Design review: a four-helix minibinder against a PemK/MazF family toxin

The target is a type II toxin-antitoxin system toxin of the PemK/MazF family, and the sequence shown may be one domain of it. The binder is an 84-residue minibinder. Every pose and every effect described here was computed by a structure prediction model, and none has been confirmed by experiment.

Target: MNQPFPRRGEVWLADLPGDKVRPIVVMTRGTVIRYLHSVVAAPVTSTVRDIPSEVALTIEEGLLHNSAANFDNLQLVSRSRLIRRVGALSEAKIAEACRALRFSVAC

Starting binder: DEERRRDREKARRLAEILRGKDPDDIVDFMALFGNLTSGDSNSISEESRKEALRMLEEAKKKFFENDPEGFELLADYVRRRRFQ

Here is the predicted structure of the unmutated complex.
């Protein structure tokens, strides 16, 4: 029953291949995730660069420190690697994420 | 050099193609294409795969109608990002 079903805008701890456990921001919509085993996600880093391809995250999104979601490093993350949900972005932050994604892809 | 020049040209063309596109459609394409072109051990069921393929074909039509270069540019971006 309680298998994680991530939703767009949620922040999850994930076990990334070749990396340590870190938070990620889910960008894939639930209507698509249902048929897939992996989601498109932006990894979260504590090294904040304040650039257009990053979205600032704080305790409001479930982080312990000032952090940034890095849309220059979008990844496919298997649902089986999602450990637990720690927060979610507001609608305003999701809009920022969409702008950062568009900027990142165009660069 | 040549590599940097080609990368800038690809970025400009991709930016033009994505202008005005719904970010949700961009993410949908990336997720569908990425999952369906990856070969891994925990693949989805055949029924889910059929649905994902149908959704990808609809996304290609909606997103890249009359723009096969656009499809290839975004597909190439997705392939590169899978191997960070």
């Amino acid at each position: 029953m309680n298998q994680p079903f991530p939703r767009r805008g949620e922040v999850w701890l994930a076990d990334l291949p070749g990396d340590k456990v870190r938070p990620i921001v889910v960008m894939t919509r639930g209507t698509v995730i249902r048929y897939l085993h992996s989601v498109v996600a932006a990894p979260v880093t504590s090294t904040v660069r304040d650039i257009p391809s990053e979205v600032a995250l704080t305790i409001e999104e479930g982080l312990l420190h000032n952090s940034a979601a890095n849309f220059d490093n979008l990844q496919l993350v298997s649902r089986s690697r999602l450990i637990r949900r720690v927060g979610a972005l507001s609608e305003a932050k999701i809009a920022e994420a969409c702008r950062a994604l568009r900027f990142s892809v165009a660069c | 050099d040549e590599e940097r020049r080609r990368d800038r040209e690809k970025a400009r063309r991709l930016a033009e193609i994505l202008r005005g596109k719904d970010p949700d459609d961009i993410v949908d394409f990336m997720a569908l294409f990425g999952n369906l072109t990856s070969g891994d051990s925990n693949s989805i069921s055949e029924e889910s795969r059929k649905e994902a393929l149908r959704m990808l074909e609809e996304a290609k039509k909606k997103f890249f109608e009359n723009d096969p270069e656009g499809f290839e540019l975004l597909a190439d971006y997705v392939r590169r990002r899978r191997f960070q």

The starting design laid its helices over two target helices and the loops and strands beside them. From helix 1, L14 and L18 packed on the target's V105 and A15 on A106. Helix 2 carried much of the contact. Its acids D24, D25 and D28 formed salt bridges with the target's R29, and D24 also reached R8. Further along, A31 sat on T28, L32 on V32 and L36, and N35 hydrogen-bonded around H37 and S38. S48, E51 and M55 of helix 3 met Y35, while Y77 of helix 4 touched V105 and R81 hydrogen-bonded to the backbone of D72. At each step a few mutations were made together in the working design, and the result replaced it only if predicted to bind better.

The first step combined A31→I, S43→L and I44→L. A31 rested on the target's T28, S43 grazed H37 from its loop, and neighboring I44 packed on L36 and H37. Predicted effect on the binder's hold on the target: much looser. The working design stayed as it was. The model settled on no dependable placement for this variant, so its contacts cannot be read. Crowding by the larger side chain at 31 is possible but unproven.

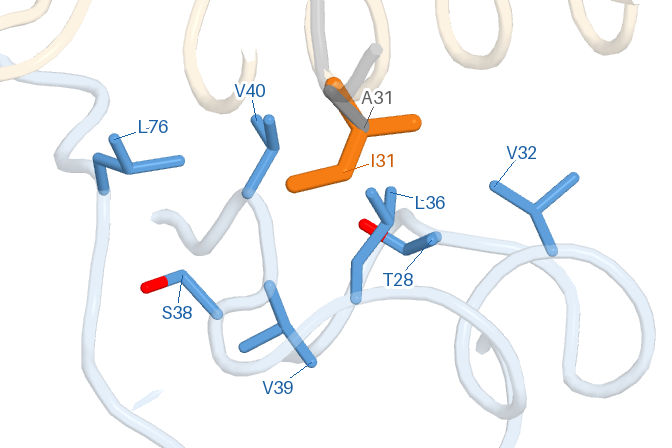
A31→I near the target's T28, V32 and L36, with the old side chain gray, the new one orange and the target's residues blue. In every panel, a dashed line is a polar contact in that particular model; the text counts only contacts that most of the models share.

The next step brought in A15→G, D24→A and S48→N. A15 packed on the target's A106, D24 held salt bridges with R8 and R29, and S48 lay against Y35. Once these were introduced, the interaction between binder and target was predicted to strengthen, and the trio was carried forward. G15 only grazed A106, A24 kept its packing on R29 without the salt bridges, and N48 stayed on Y35. D28 gained a hydrogen bond to the backbone of R29, while I44 lost H37. D25 and D28 still offered R29 negative charge, so D24's may have been expendable.

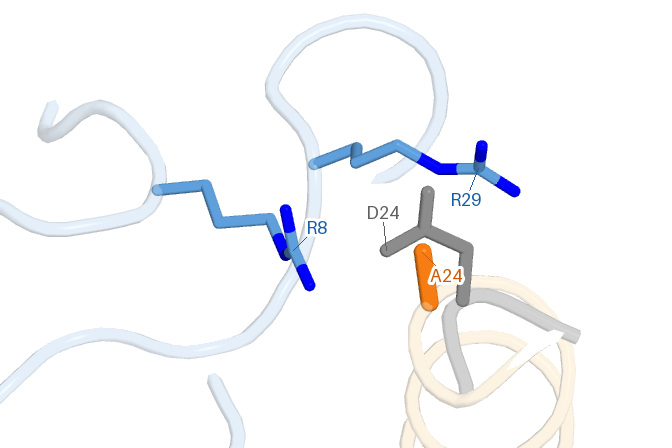
D24→A beside the target's R8 and R29.

S43→R, E51→M and F83→L followed. S43 packed on the target's H37, E51 on Y35, and F83 on Q75 and L76. With these three, the binder was predicted to hold the target more tightly, and they joined the working design. R43 and M51 kept their partners, and L83 added L74 to Q75 and L76. A plausible reason is that uncharged M51 suits the aromatic ring of Y35 better than an acid does, though the step cannot separate its three mutations.

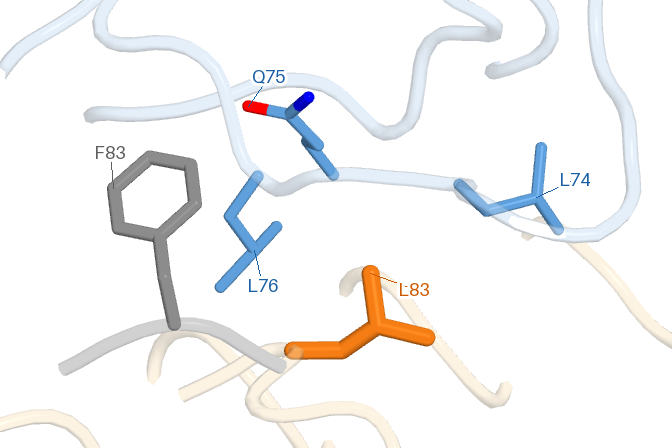
F83→L beside the target's L74, Q75 and L76, with the old binder laid onto the new pose.

R12→T, A52→F and Q84→W were tried next. R12 grazed the target's A106, A52 grazed L36, and Q84 grazed L76. Predicted status of this set: affinity much diminished versus the working design, which was kept. F52 now packed on Y35 and L36, and R43 gained a hydrogen bond to H37. T12 and W84, however, had no steady contact, D28 lost its backbone hydrogen bond to and packing on R29, and A31 came off T28. The new aromatic contact probably did not repay those losses.

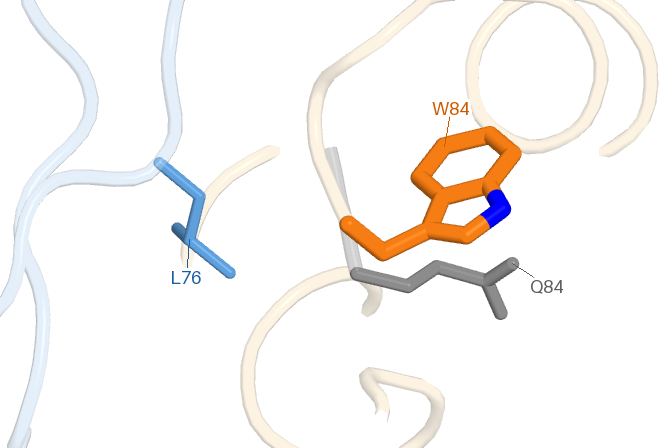
Q84→W near the target's L76.

Then came R12→E, A24→N and M51→F. R12 grazed the target's A106, A24 packed on R29, and M51 packed on Y35. With these mutations the binder was expected to bind less tightly, so they were dropped. N24 gained a hydrogen bond to R8 and stayed on R29, and F51 stayed on Y35. E12 lost its slight contact, V27 lost V40, and D28 again lost its backbone hydrogen bond to R29 and its packing there. One added polar contact seems not to have covered the losses.

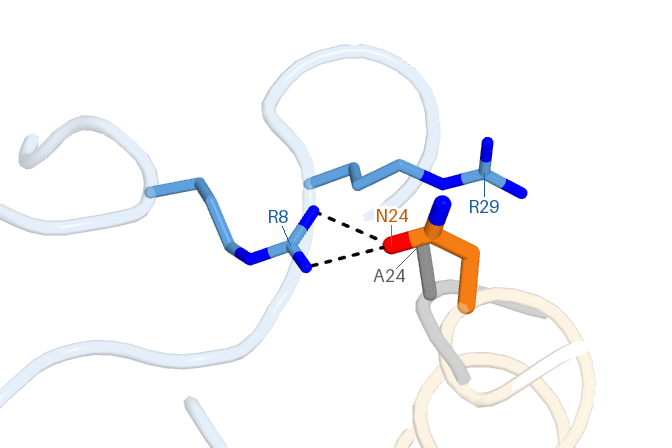
A24→N beside the target's R8 and R29.

The following step joined D28→E, R43→T and R81→Y. D28 bridged to the target's R29, hydrogen-bonded to its backbone and packed on R29 and V32; R43 packed on H37; R81 hydrogen-bonded to the backbone of D72. Predicted binding strength for this variant was lower than for the working design, which stood. E28 kept the salt bridge and V32 but lost the rest, and T43 only grazed H37. Y81 kept its hydrogen bond and added packing on D72, N73 and L74. R82 gained L76, while L83 lost L74 and Q75. The longer acid at 28 may fit less well, since charge alone was preserved.

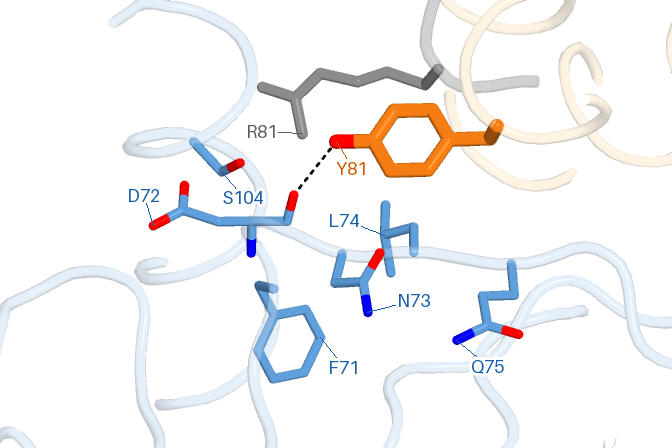
R81→Y near the target's D72, N73 and L74.

A11→I, D25→E and I26→P came next. A11 packed on the target's C107, D25 formed a salt bridge with R29, and I26 grazed L101. Predicted effect on the binder's hold: much looser, and the mutations were discarded. No trustworthy pose emerged, so the new contacts are unknown. Proline tends to disrupt helices, which makes P26 a reasonable suspect, but the step does not isolate it.

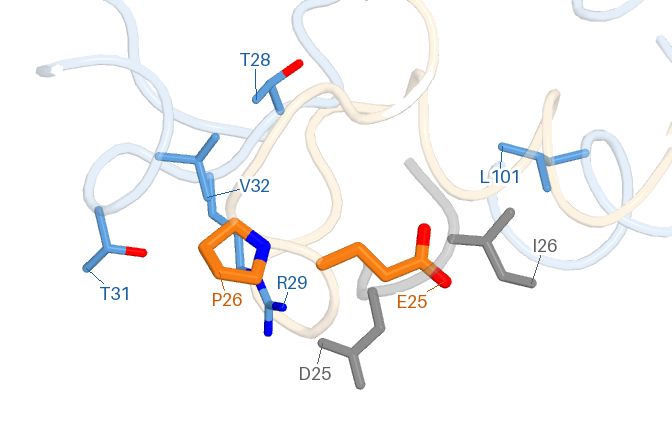
D25→E and I26→P near the target's R29 and L101, with the variant laid onto the earlier design's pose.

Another step paired A31→V with R43→N and I44→S. A31 packed on the target's T28, R43 on H37, and I44 grazed Y35, L36 and H37. Once these were introduced, the interaction was predicted to weaken, and the working design was retained. V31 reached T28, L36, V39 and V40, N43 stayed on H37, and N35 gained a hydrogen bond to H37. S44 no longer touched L36, and D28 lost its backbone hydrogen bond to R29 and its packing there. The wider nonpolar contact at 31 evidently did not make up for the rest.

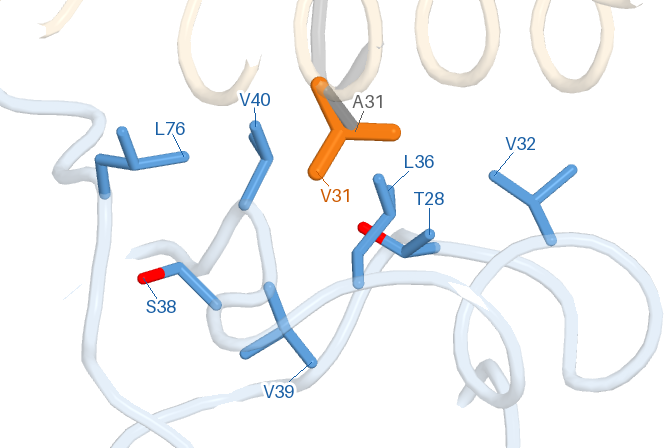
A31→V near the target's T28, L36, V39 and V40.

D28→V, R43→P and N48→R were then combined. D28 served the target's R29 by charge, backbone hydrogen bond and packing, and also met V32; R43 packed on H37 and N48 on Y35. With these changes the binder appeared, in the model, to bind less tightly, and they were not kept. V28 still packed on R29 and V32, and R48 on Y35, but P43 only grazed H37. A24 lost R29 and L32 lost L36. Valine has no charge to offer R29, a likely part of the cost.

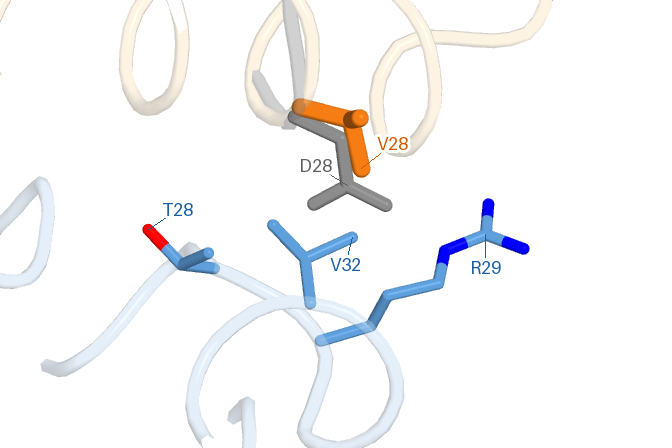
D28→V beside the target's T28, R29 and V32.

The step after that took M30→W, Y77→W and R81→N. M30 grazed the target's V40, L74 and V105, Y77 packed on V105, and R81 hydrogen-bonded to the backbone of D72. Predicted status: affinity diminished versus the working design, which remained in place. W30 packed on V40 and L74, W77 held V105, and D40 gained a hydrogen bond to S38. N81 lost the target altogether, probably because its side chain is shorter. L18's backbone hydrogen bond to R102 also went, as did L83's packing on L74 and Q75.

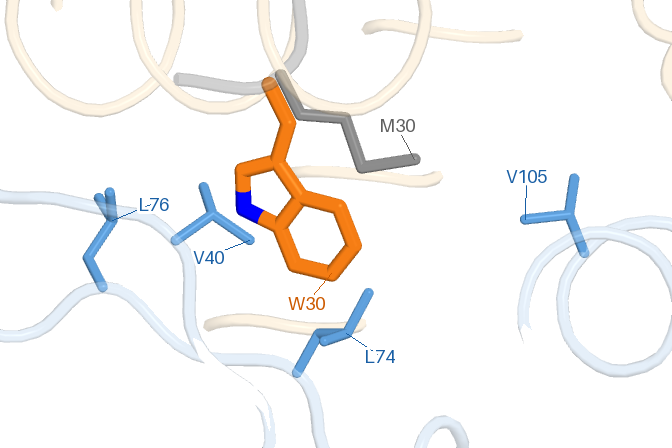
M30→W near the target's V40, L74 and V105.

D28→Y, Y77→F and Q84→I were tested together. D28 had its charged and packing contacts with the target's R29 and also met V32, Y77 packed on V105, and Q84 grazed L76. With this set the binder was expected to bind far less tightly, and none of it was carried forward. Y28 still packed on R29 and V32, F77 lost V105, and I84 merely grazed L76. A24 lost R29 and L32 lost L36. As with valine, packing at 28 survived while the negative charge did not.

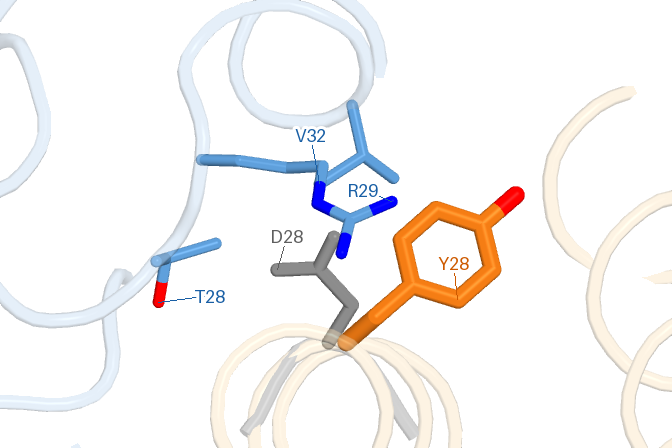
D28→Y beside the target's T28, R29 and V32.

A31→M, N35→D and Q84→F came next. A31 packed on the target's T28; N35 packed on L36 and S38 and hydrogen-bonded to the backbone of H37 and S38; Q84 grazed L76. Predicted binding strength for this variant was much lower than for the working design, which was left alone. M31 touched T28, V32, L36, S38 and V39, F84 packed on L76, and R43 gained a hydrogen bond to H37. D35 kept L36 and the backbone of H37 but lost S38. L14 lost V105, and D28 lost its backbone hydrogen bond to R29 and its packing there. Larger side chains brought more local contact, apparently at the expense of contacts elsewhere.

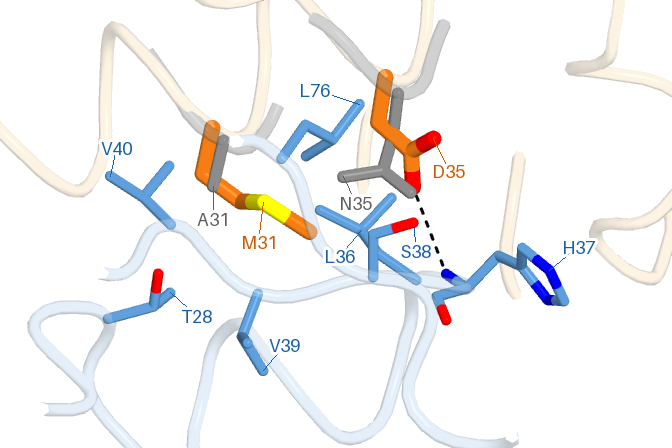
A31→M and N35→D near the target's T28, L36, H37 and S38.

L18→I, V27→E and M30→K formed another step. L18 made a backbone hydrogen bond to the target's R102, V27 packed on M27, T28 and V40, and M30 grazed V40, L74 and V105. Predicted effect on the binder's hold: much looser, so the working design was unchanged. The model gave no reliable pose to read. Charged E27 and K30 would probably sit poorly beside these largely nonpolar neighbors.

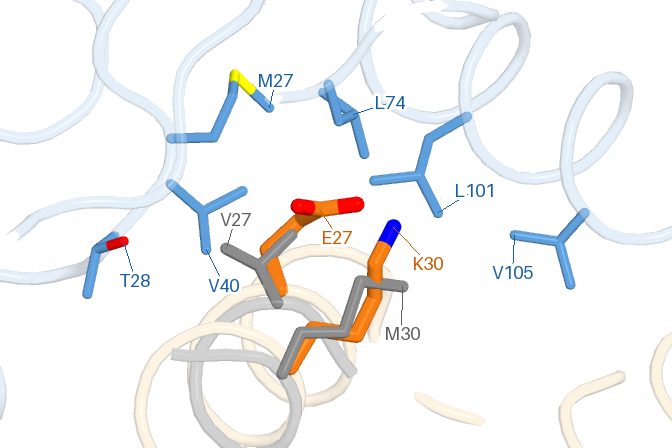
V27→E and M30→K near the target's M27, V40, L74 and V105, with the variant laid onto the earlier design's pose.

R12→M, A31→D and L83→I were next. R12 grazed the target's A106, A31 packed on T28, and L83 packed on L74, Q75 and L76. Once they were introduced, the interaction was predicted to weaken, and they were set aside. M12 still only grazed A106. D31 hydrogen-bonded to T28 and also packed on L36, V39 and V40, an awkward setting for an acid. I83 kept only L74. N35 gained L76, but D28 lost its backbone hydrogen bond to R29 and its packing there.

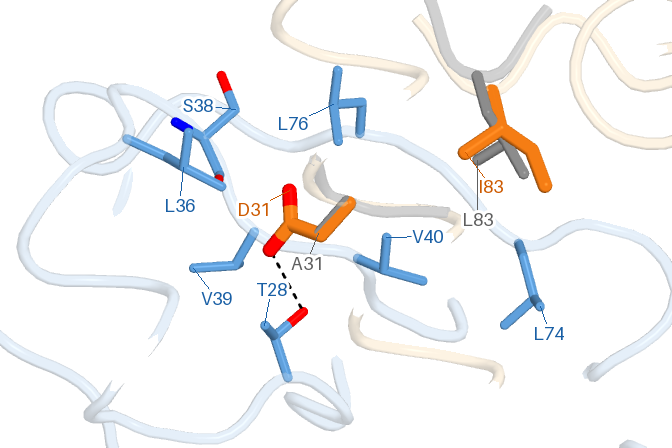
A31→D and L83→I near the target's T28, L36, V40, L74 and L76.

L14→V, L18→N and Q84→E were made together. L14 packed on the target's V105, L18 made its backbone hydrogen bond to R102, and Q84 grazed L76. With these, the binder appeared in the model to bind far less tightly, and the working design was kept. V14 and N18 only grazed V105, the hydrogen bond to R102 was gone, and E84 grazed P17 instead of L76. P23 and V27 gained L101 and D40 a hydrogen bond to S38, while L83 lost L74. The smaller V14 probably fills the space at V105 less well.

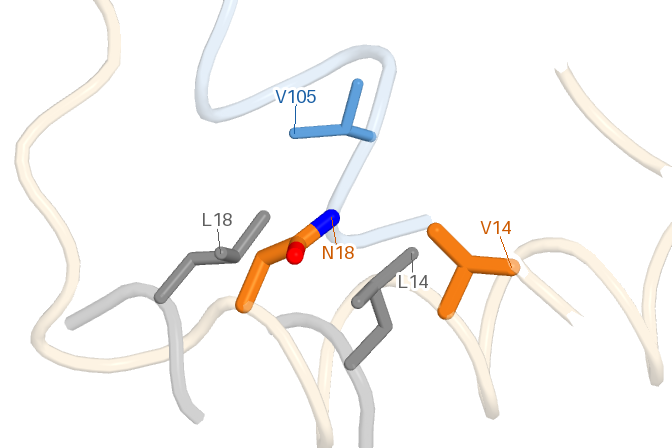
L14→V and L18→N beside the target's V105.

G20→S, A31→V and L32→M made up a further step. G20 had no steady target contact, A31 packed on the target's T28, and L32 on V32 and L36. Predicted status: affinity diminished versus the working design, so these too were dropped. S20 still touched nothing steadily, and V31 again spread over T28, L36, V39 and V40. M32 kept V32 but lost L36. R43 gained a hydrogen bond to H37, while D28 lost its backbone hydrogen bond to R29 and its packing there. Once more, extra contact at 31 did not bring a predicted gain.

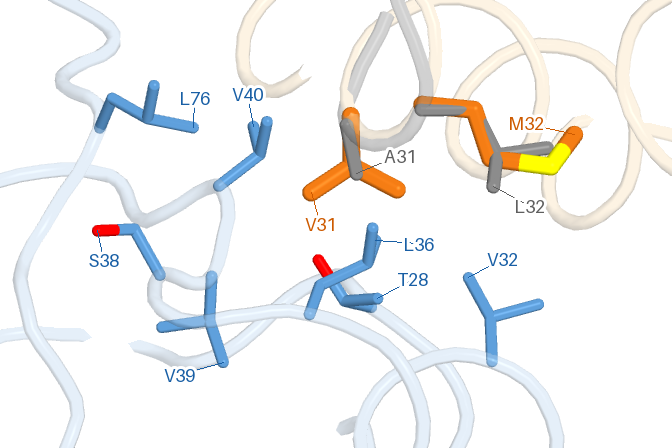
A31→V and L32→M near the target's T28, V32, L36 and V40.

L14→M, L83→V and Q84→L were also tried. L14 packed on the target's V105, L83 on L74, Q75 and L76, and Q84 grazed L76. With these mutations the binder was expected to bind less tightly, and the working design held its place. M14 stayed on V105, but V83 packed on P17 and Q75, giving up L74 and L76, and L84 grazed P17. D28 lost its backbone hydrogen bond to R29 and its packing there. The smaller V83 likely covers this nonpolar patch less fully than leucine.

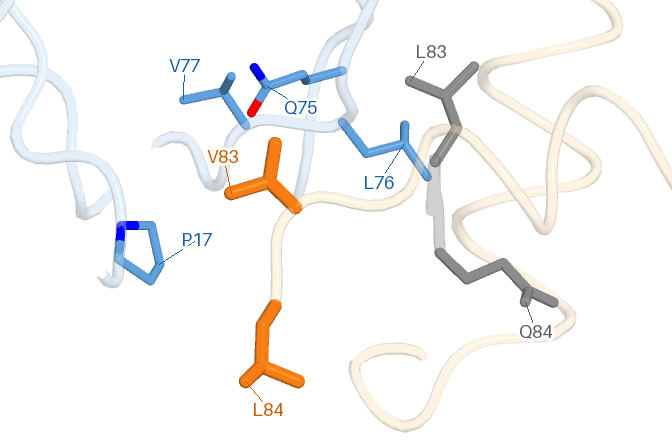
L83→V and Q84→L near the target's P17, Q75 and L76, with the old binder laid onto the new pose.

The best design overall was therefore the one formed at the third step, carrying A15→G, D24→A, S43→R, S48→N, E51→M and F83→L. It was predicted to bind far more strongly than the starting design, with a confidently modeled interface.

Final binder: DEERRRDREKARRLGEILRGKDPADIVDFMALFGNLTSGDSNRISEENRKMALRMLEEAKKKFFENDPEGFELLADYVRRRRLQ

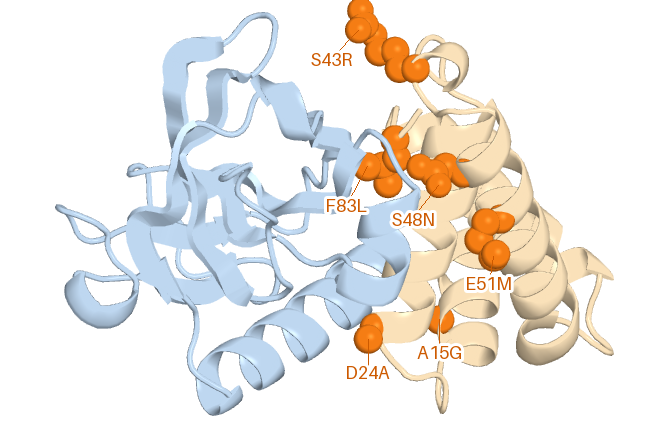
The whole final complex, with the target pale blue, the binder pale orange and the side chains that differ from the start shown as orange spheres.

What this target seems to want is a well-fitted helix 2, supported by modest contacts from the other helices. Because mutations always came in groups, these lessons are leanings, not proofs. The predictions favor aspartate at 25 and 28, facing the target's R29. Glutamate, valine and tyrosine at 28 all appeared in weaker variants, and several other weak variants also lost D28's backbone hydrogen bond to R29. At 24, alanine did better in company than aspartate, and asparagine brought no gain.

The predictions also favor a small residue at 31: isoleucine, valine, methionine and aspartate all came with weaker predicted binding, even where they touched more of the target. N35 suits the polar edge at H37 and S38, and V27 and L32 suit their largely nonpolar surroundings. On helix 1, leucine at 14 looks best against V105, and L18 is best left alone. Toward Y35, N48 and M51 belong to the best design, and phenylalanine at 51 was no improvement in its group. R43 fits beside H37, where threonine, asparagine and proline all accompanied losses. Y77 and R81 are worth keeping, and leucine at 83 covers L74, Q75 and L76 more fully than isoleucine or valine did.

What to avoid, on this evidence, is bulk at 31, loss of the acid at 28, charge at 27 or 30, and proline within helix 2. Replacing Q84 never accompanied a gain, whether with an aromatic, aliphatic or acidic residue. The broader lesson is that a new contact is worth little if the contacts around R29 slip to make room for it.